# Fitting a helical minibinder to CheW

How can a small protein cover a patch of greasy side chains while satisfying the polar groups around it? This site on the chemotaxis protein CheW, from a Thermoplasmatota archaeon, poses that problem with valine, isoleucine, leucine and phenylalanine set among serine, threonine and charged residues.

The target sequence: MGKEEDKSSSDSLQIVVFRVGEDYLSCPIEQVREIIQLEGVTSVPSTPEKIRGIINRRGEIITVVDLPKILDLDIELNEKESQLMILFDESIGVMASEVTEIPTVSTDEIEPPSEVLESPISEKYLEGIVKHDDKLVLLTDLIAMVKNLSKEGLERAEEFSEEHSID

The starting binder, 70 residues long: SEPDEFVFYGVVEYVSGNKEALDKLPEKWIEGMIRALEERVAKLPPDSESARLLRMVIQILRANLERRRQ

Co-folded model of the target and the binder:
């Protein structure tokens, strides 16, 4: 009998584990198309503080997002000591202190957030908790976290324009 | 300033595949951002990667204005 009742491809998840300060976070590997060492970021005048700036990656303009600022963490990342996770299907890169490993975990090992856990990030960004190598690793949906960042800004721009009756 | 922030969100959407994102913004806001970017570029070494990259952003913004004015 031993059957594969386990829906094997849906029962496991390969994740990218990365550090932000002293916290360990992760996301599904399919969200990241490239991981690079960050060498410098070109700032853009008067940009939102969640945006560190831009880089040119082989002819592509990549927006560099300040992950601590999105997560409301009081942490300053050093560009020359940081890595950038360039997201799949997006021209957005997310700064982290370090990408440490890319393990495969069972979905059964992913626990829902608990109210007793002192999470450094808001529960709305937290998809689950994985204990890996005696560390608590916070599972996030990185694309969902940064998705619509610019769309929300453009919606605010439209509201601002309407309030000032510019037409 | 605040309109420059909104223009930059339009650039982010544009480079992520939404080619019409800038069309929702007033031309004056885009012109203001172009001026701010040109001022920043003028303070950079002309051959620097930063100067080249900011000029690419300026080009995106200018193309949007040209398209609107037909």
């Amino acid at each position: 009998m031993g059957k594969e009742e386990d829906k094997s491809s849906s029962d496991s998840l390969q994740i990218v584990v990365f550090r932000v300060g002293e916290d360990y976070l992760s996301c599904p590997i399919e969200q990241v198309r490239e991981i690079i060492q960050l060498e410098g970021v070109t700032s853009v005048p008067s940009t939102p503080e969640k945006i560190r700036g831009i880089i040119n990656r082989r002819g592509e303009i990549i927006t560099v997002v300040d992950l601590p600022k999105i997560l409301d963490l009081d942490i300053e990342l050093n560009e020359k000591e940081s890595q950038l996770m360039i997201l799949f299907d997006e021209s957005i890169g997310v700064m982290a202190s370090e990408v440490t490993e890319i393990p495969t975990v069972s979905t059964d090992e992913i626990e829902p957030p608990s109210e007793v856990l002192e999470s450094p990030i808001s529960e709305k960004y937290l998809e689950g908790i994985v204990k890996h190598d005696d560390k608590l690793v916070l599972l996030t949906d990185l694309i969902a976290m940064v998705k619509n960042l610019s769309k929300e800004g453009l919606e605010r721009a439209e509201e601002f324009s309407e309030e000032h009756s510019i037409d | 300033s605040e309109p420059d922030e909104f223009v930059f969100y339009g650039v982010v959407e544009y480079v992520s595949g939404n080619k019409e994102a800038l069309d929702k913004l007033p031309e004056k806001w885009i012109e203001g951002m172009i001026r701010a970017l040109e001022e920043r570029v003028a303070k950079l070494p002309p051959d620097s990667e930063s100067a080249r990259l900011l000029r690419m952003v300026i080009q995106i913004l200018r193309a949007n204005l040209e398209r609107r004015r037909q």

All structures and outcomes here are predictions, with no affinity experiments behind them.

The binder's first helix lies between a CheW helix and a neighboring surface of strands and loops, flanked by the binder's third and fourth helices. Each trial makes substitutions in the incumbent, the best binder so far, and is compared with it.

## The first helix and its flanks

Problem 1. Is the variant with Phe8→Tyr, Ala21→Ser and Trp29→Ser expected to keep, gain or lose binding?

Solution. It is expected to lose heavily, and no reliable complex emerges. Binder Phe8 sits among CheW's Val44, Thr47, Ile51, Ile54 and Thr63, where an added hydroxyl may be costly to bury. Serine also cannot replace Trp29's broad cover of target Phe160 and Ser161. Ala21 only grazes CheW.

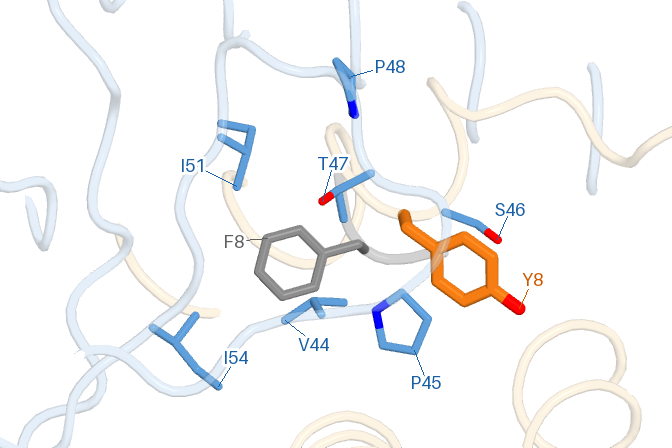
Phe8→Tyr near CheW's Val44, Ile51 and Ile54, with the old side chain gray, the new one orange and target residues blue. Here and below, any dashes link polar atoms that lie close in one sampled model; the text follows the consensus of the predictions, so the two can differ.

Problem 2. Do Glu13→Asp and Val57→Phe weaken or strengthen the association?

Solution. They weaken it greatly in the prediction. The shorter Asp13 still hydrogen-bonds to CheW's Ser150 but loses Leu154 and the Lys151 backbone. Binder Val15 also releases target Ser91. Position 57 hardly meets CheW either way, though a phenyl ring might crowd the binder itself.

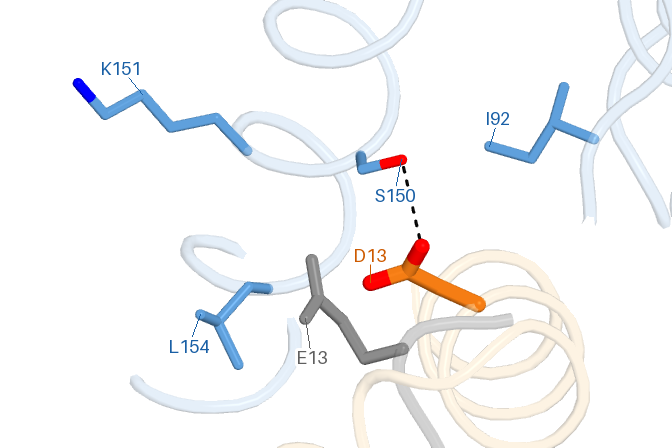
Glu13→Asp beside CheW's Ser150, Lys151 and Leu154.

Problem 3. With Gly10→Ala and Leu54→Ser, does the binder gain or lose affinity?

Solution. It gains predicted affinity and becomes the incumbent. Ala10, like glycine, only brushes CheW's Leu154, and Ser54 gives up leucine's contact with target Thr42. Elsewhere, binder Phe8 trades Thr47 for Pro48, Val12 reaches CheW's Ile92, and Ser16 hydrogen-bonds to its Ser91 backbone. Alanine may steady the first helix, but neither substitution can be credited separately.

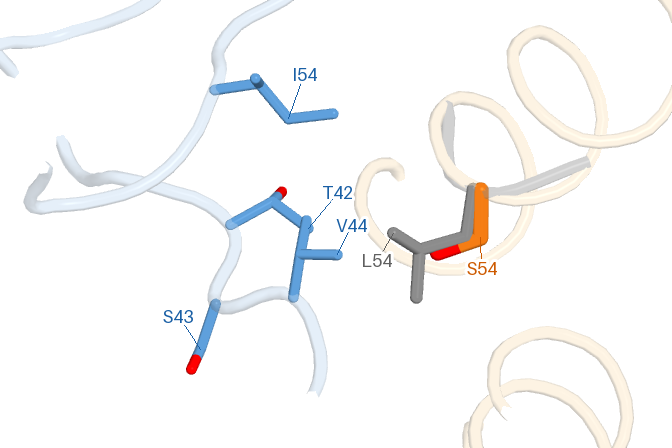
Leu54→Ser near CheW's Thr42, Ser43, Val44 and Ile54.

## Along the first helix

Problem 4. Do Ser1→Thr and Glu13→Gln improve binding?

Solution. No, predicted binding is worse. Thr1 keeps the backbone hydrogen bond to CheW's Ser46, and Gln13 keeps its Ser150 and Leu154. Binder Phe8, Tyr9 and Leu53 each shed some packing. Glutamate's charge may matter, but the substituted residues' own contacts leave the decline unexplained.

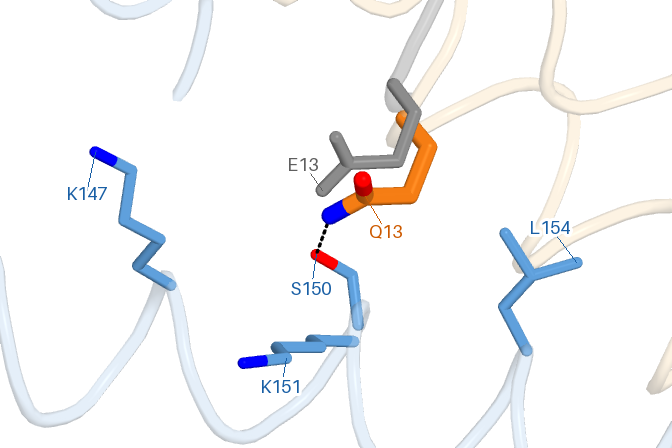
Glu13→Gln beside CheW's Lys147, Ser150, Lys151 and Leu154.

Problem 5. Should we expect Val12→Ile and Ser16→Arg to keep, gain or lose binding?

Solution. Predicted binding stays about level, so the incumbent stands. Ile12 keeps CheW's Thr63 and exchanges Ile92 for Ser150. Ser16 hydrogen-bonded to target Glu90 and the Ser91 backbone; the longer, positive Arg16 salt-bridges Glu90, lies against Ile92 and reaches Lys147 and Ser150. Lost packing by binder Glu2, Phe8 and Tyr9 may offset these gains.

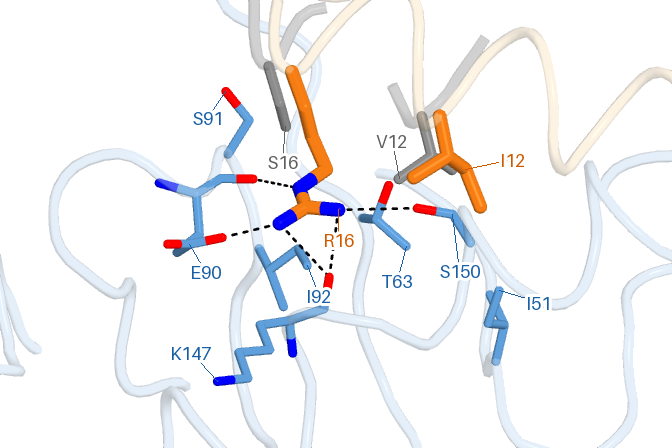
Ser16→Arg and Val12→Ile near CheW's Thr63, Glu90, Ile92 and Ser150.

Problem 6. Is the association weakened or strengthened by Phe6→Ile and Pro26→Arg?

Solution. It is predicted to weaken sharply. Binder Phe6 spans CheW's Arg156, Ala157 and Phe160, whereas isoleucine misses Arg156, suggesting that a flat ring suits this helical surface. In a binder loop, Arg26 swaps proline's packing on target Ile166 for a hydrogen bond to the His164 backbone. Either could be responsible.

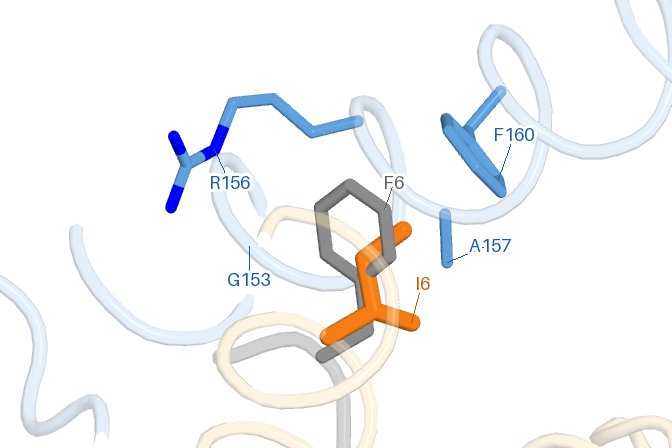
Phe6→Ile against CheW's Arg156, Ala157 and Phe160.

Problem 7. Does the variant with Phe8→Trp, Ala10→Gly and Glu13→His gain or lose affinity?

Solution. Its computed affinity falls steeply, with no trustworthy pose. Tryptophan may overfill the space between CheW's Val44, Ile51 and Ile54, and histidine may not reproduce glutamate's hydrogen bond to target Ser150. The starting design docks with Gly10, making that a less likely sole cause.

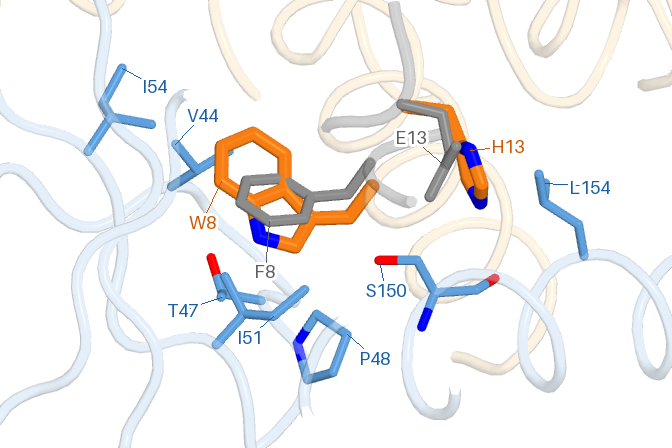
Phe8→Trp and Glu13→His near CheW's Val44, Ile51, Ile54, Ser150 and Leu154.

Problem 8. Is binding improved by Pro3→Arg and Glu13→Met?

Solution. No, it is predicted to be far worse, and the binder's placement is uncertain. Pro3 rests on CheW's Phe160 at the start of the first helix, where proline fits well. Methionine offers grease for target Leu154 but is a poor hydrogen-bond partner for Ser150. Both losses plausibly contribute.

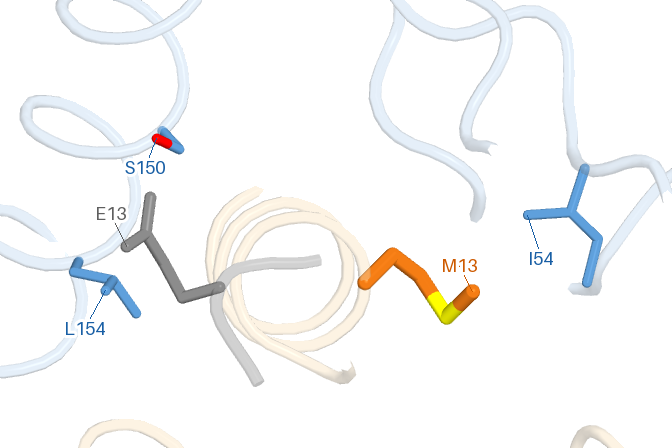
Glu13→Met laid onto the incumbent's pose, near CheW's Ser150 and Leu154.

## Where the helices meet CheW

Problem 9. Will Glu2→Pro and Leu53→Pro keep, gain or lose binding?

Solution. They are expected to lose binding. Pro2 abandons glutamate's contact with CheW's Phe160. Pro53 retains target Thr42, Ile54, Ile55 and Asn56 but loses Ile61, while binder Glu49 and Ser50 lose their hydrogen bonds to Asn56 and Thr42. Proline lacks a backbone NH and may distort the fourth helix.

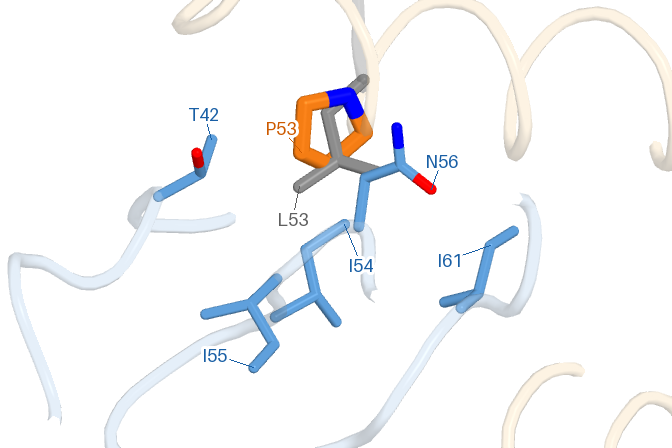
Leu53→Pro among CheW's Thr42, Ile54, Ile55, Asn56 and Ile61.

Problem 10. Do Asp4→Ser and Val12→Pro strengthen the association or weaken it?

Solution. The prediction is much weaker, without a dependable binding mode. In the incumbent, Asp4 touches CheW's Ser46, and Val12 lies against its Thr63 and Ile92. Proline midway along the main binding helix is the likelier culprit, since a kink would displace several contacts together.

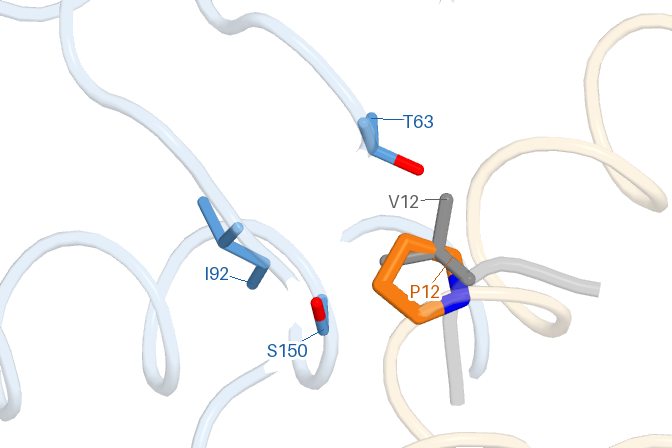
Val12→Pro near CheW's Thr63, Ile92 and Ser150.

Problem 11. Is affinity gained or lost with Val15→Pro and Arg40→Lys?

Solution. A great deal of predicted affinity is lost, and the complex is poorly defined. Binder Val15 contacts CheW's Ile61 and Ser91, hydrogen-bonding to the latter through its backbone, which proline could disturb. Lysine preserves the charge of Arg40, which rests on target Pro45, and seems the milder change.

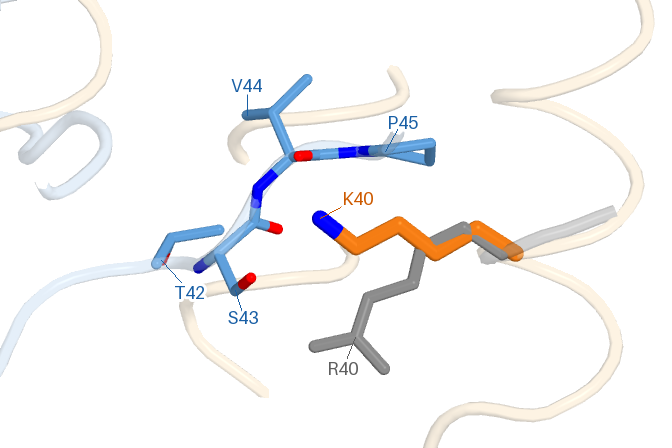
Arg40→Lys laid onto the incumbent's pose, near CheW's Ser43, Val44 and Pro45.

Problem 12. Do Ala10→Ile and Ala36→Gln make binding better?

Solution. No, the modelled outcome is far worse, with no settled pose. Binder Ala10 just skims CheW's Leu154, and Ala36, in the third helix, sits against its Pro45. Larger side chains may lack room here, though the contacts do not identify a clash.

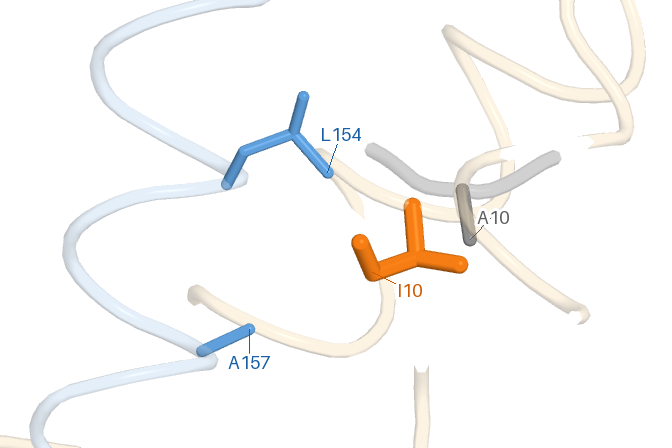
Ala10→Ile near CheW's Leu154 and Ala157.

Problem 13. Is the variant with Tyr9→Glu, Glu13→Lys and Lys28→Trp likely to keep, gain or lose binding?

Solution. It is predicted to lose badly, and no convincing complex forms. Binder Tyr9 bridges CheW's Pro48 and the helical face from Leu149 to Leu154; glutamate would put a charge on this largely nonpolar surface. Lys13 reverses the charge near target Lys151, and Trp28 adds bulk where lysine met target Ile166. Their effects cannot be separated.

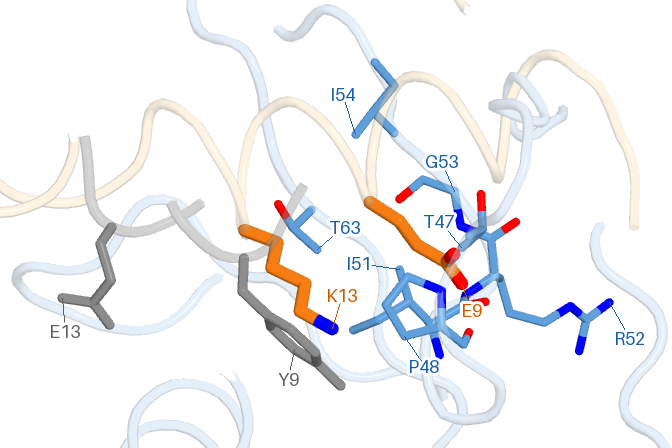
Tyr9→Glu and Glu13→Lys laid onto the incumbent's pose, with CheW's Pro48, Ile51, Ile54 and Thr63.

## The polar rim

Problem 14. Do Glu2→Tyr, Glu49→Lys and Ser50→Ile weaken or strengthen the association?

Solution. They weaken it severely in the model. Tyr2 loses CheW's Phe160, Lys49 forfeits the hydrogen bond to its Asn56, and Ile50 touches its Thr42 without hydrogen-bonding. Binder Phe8 also slips from target Ile54 and Thr63. This edge appears to prefer hydrogen-bond partners to extra grease.

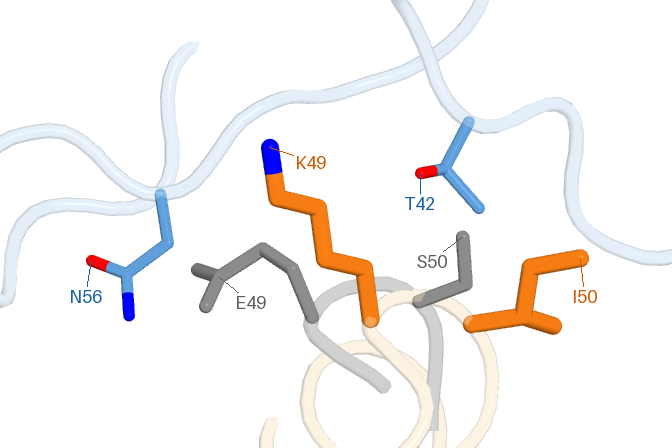
Ser50→Ile and Glu49→Lys beside CheW's Thr42 and Asn56.

Problem 15. With Ser50→Ala and Leu53→Ala, is affinity gained or lost?

Solution. Predicted affinity drops. Ala50 touches CheW's Thr42 but has no hydroxyl to bond with it. Ala53 retains only target Ile54 from leucine's broad footprint, and binder Glu49 releases target Asn56. The fourth helix probably needs both polar contacts and nonpolar bulk.

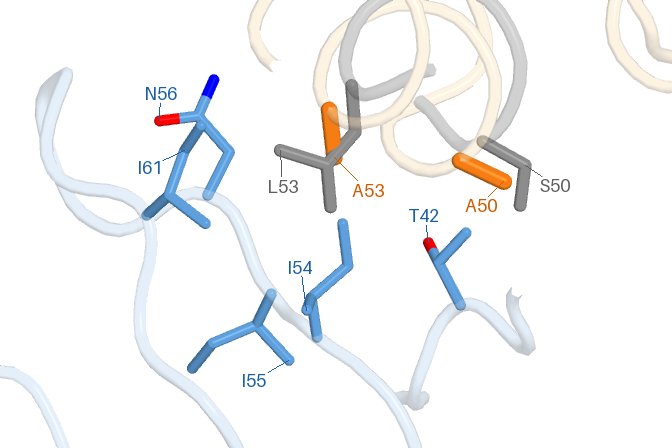
Leu53→Ala and Ser50→Ala near CheW's Thr42, Ile54, Asn56 and Ile61.

Problem 16. Do Glu2→Trp, Val12→Phe and Ser16→Thr improve binding?

Solution. No, binding is predicted to be much worse, and the pose is unresolved. Phe12 may be too large for the space beside CheW's Thr63 and Ile92. Trp2 adds bulk near target Phe160, while Thr16 keeps a hydroxyl but could crowd target Glu90 and Ser91.

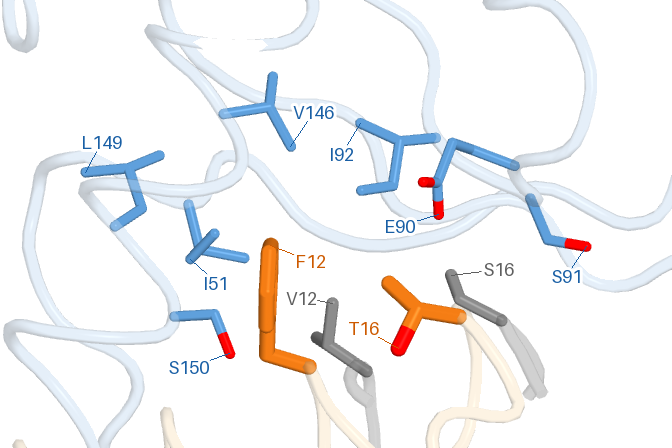
Ser16→Thr and Val12→Phe near CheW's Ile51, Glu90, Ser91 and Ile92.

Problem 17. Are Val12→Ile, Ser16→Arg and Ser50→Asp expected to keep, gain or lose binding?

Solution. They are expected to gain, giving a new incumbent. Ile12 packs against CheW's Ile51 and Thr63. Arg16 salt-bridges target Glu90, leans on Ile92 and hydrogen-bonds to the Val146 backbone. Asp50 keeps serine's hydrogen bond to target Thr42 and adds packing there. Binder Met33 reaches target Pro45, although Phe8, Tyr9 and Glu13 shed some contacts. Only Asp50 distinguishes this variant from trial 5, so it appears to tip the balance in this background.

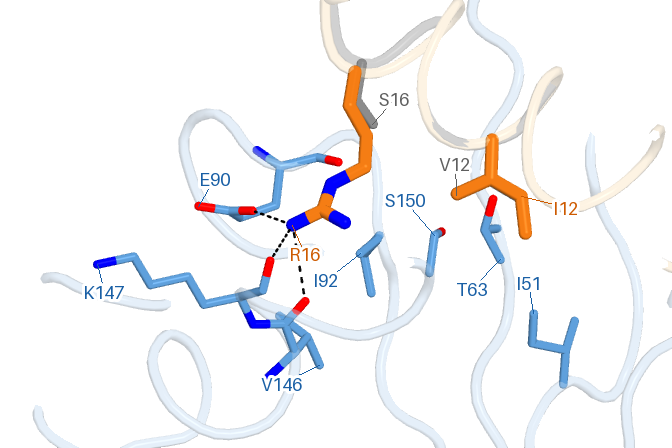
Ser16→Arg and Val12→Ile near CheW's Ile51, Thr63, Glu90, Ile92 and Val146.

## What CheW wants from a binder

The best design carries Gly10→Ala, Val12→Ile, Ser16→Arg, Ser50→Asp and Leu54→Ser. It is predicted to bind better than the start, with a confidently modelled interface.

Its sequence: SEPDEFVFYAVIEYVRGNKEALDKLPEKWIEGMIRALEERVAKLPPDSEDARLSRMVIQILRANLERRRQ

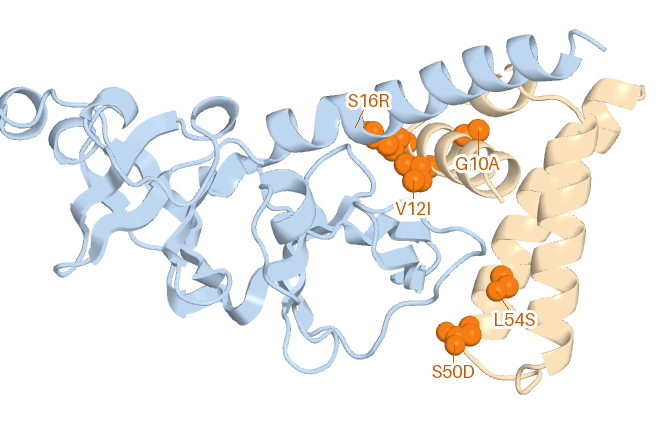
The final complex, with CheW pale blue, the binder pale orange and side chains differing from the start as orange spheres.

Because substitutions came in groups, most single-position lessons are inferences. The predictions favor an aromatic core on the binder: Phe8 among CheW's Val44, Ile51 and Ile54, Tyr9 between its Pro48 and Leu154, and Phe6 and Trp29 on its Phe160. They favor medium aliphatic side chains at binder positions 12, 15 and 53, and small ones at 10 and 36.

Around that core, they favor matched polar partners: binder Glu13 for target Ser150, Glu49 for Asn56, and Asp50 for Thr42, accompanied by Arg16 for Glu90. They disfavor new prolines within helices, larger rings at position 8, a ring at 12, stripping away aromatic cover, and every tested variant that replaces Glu13.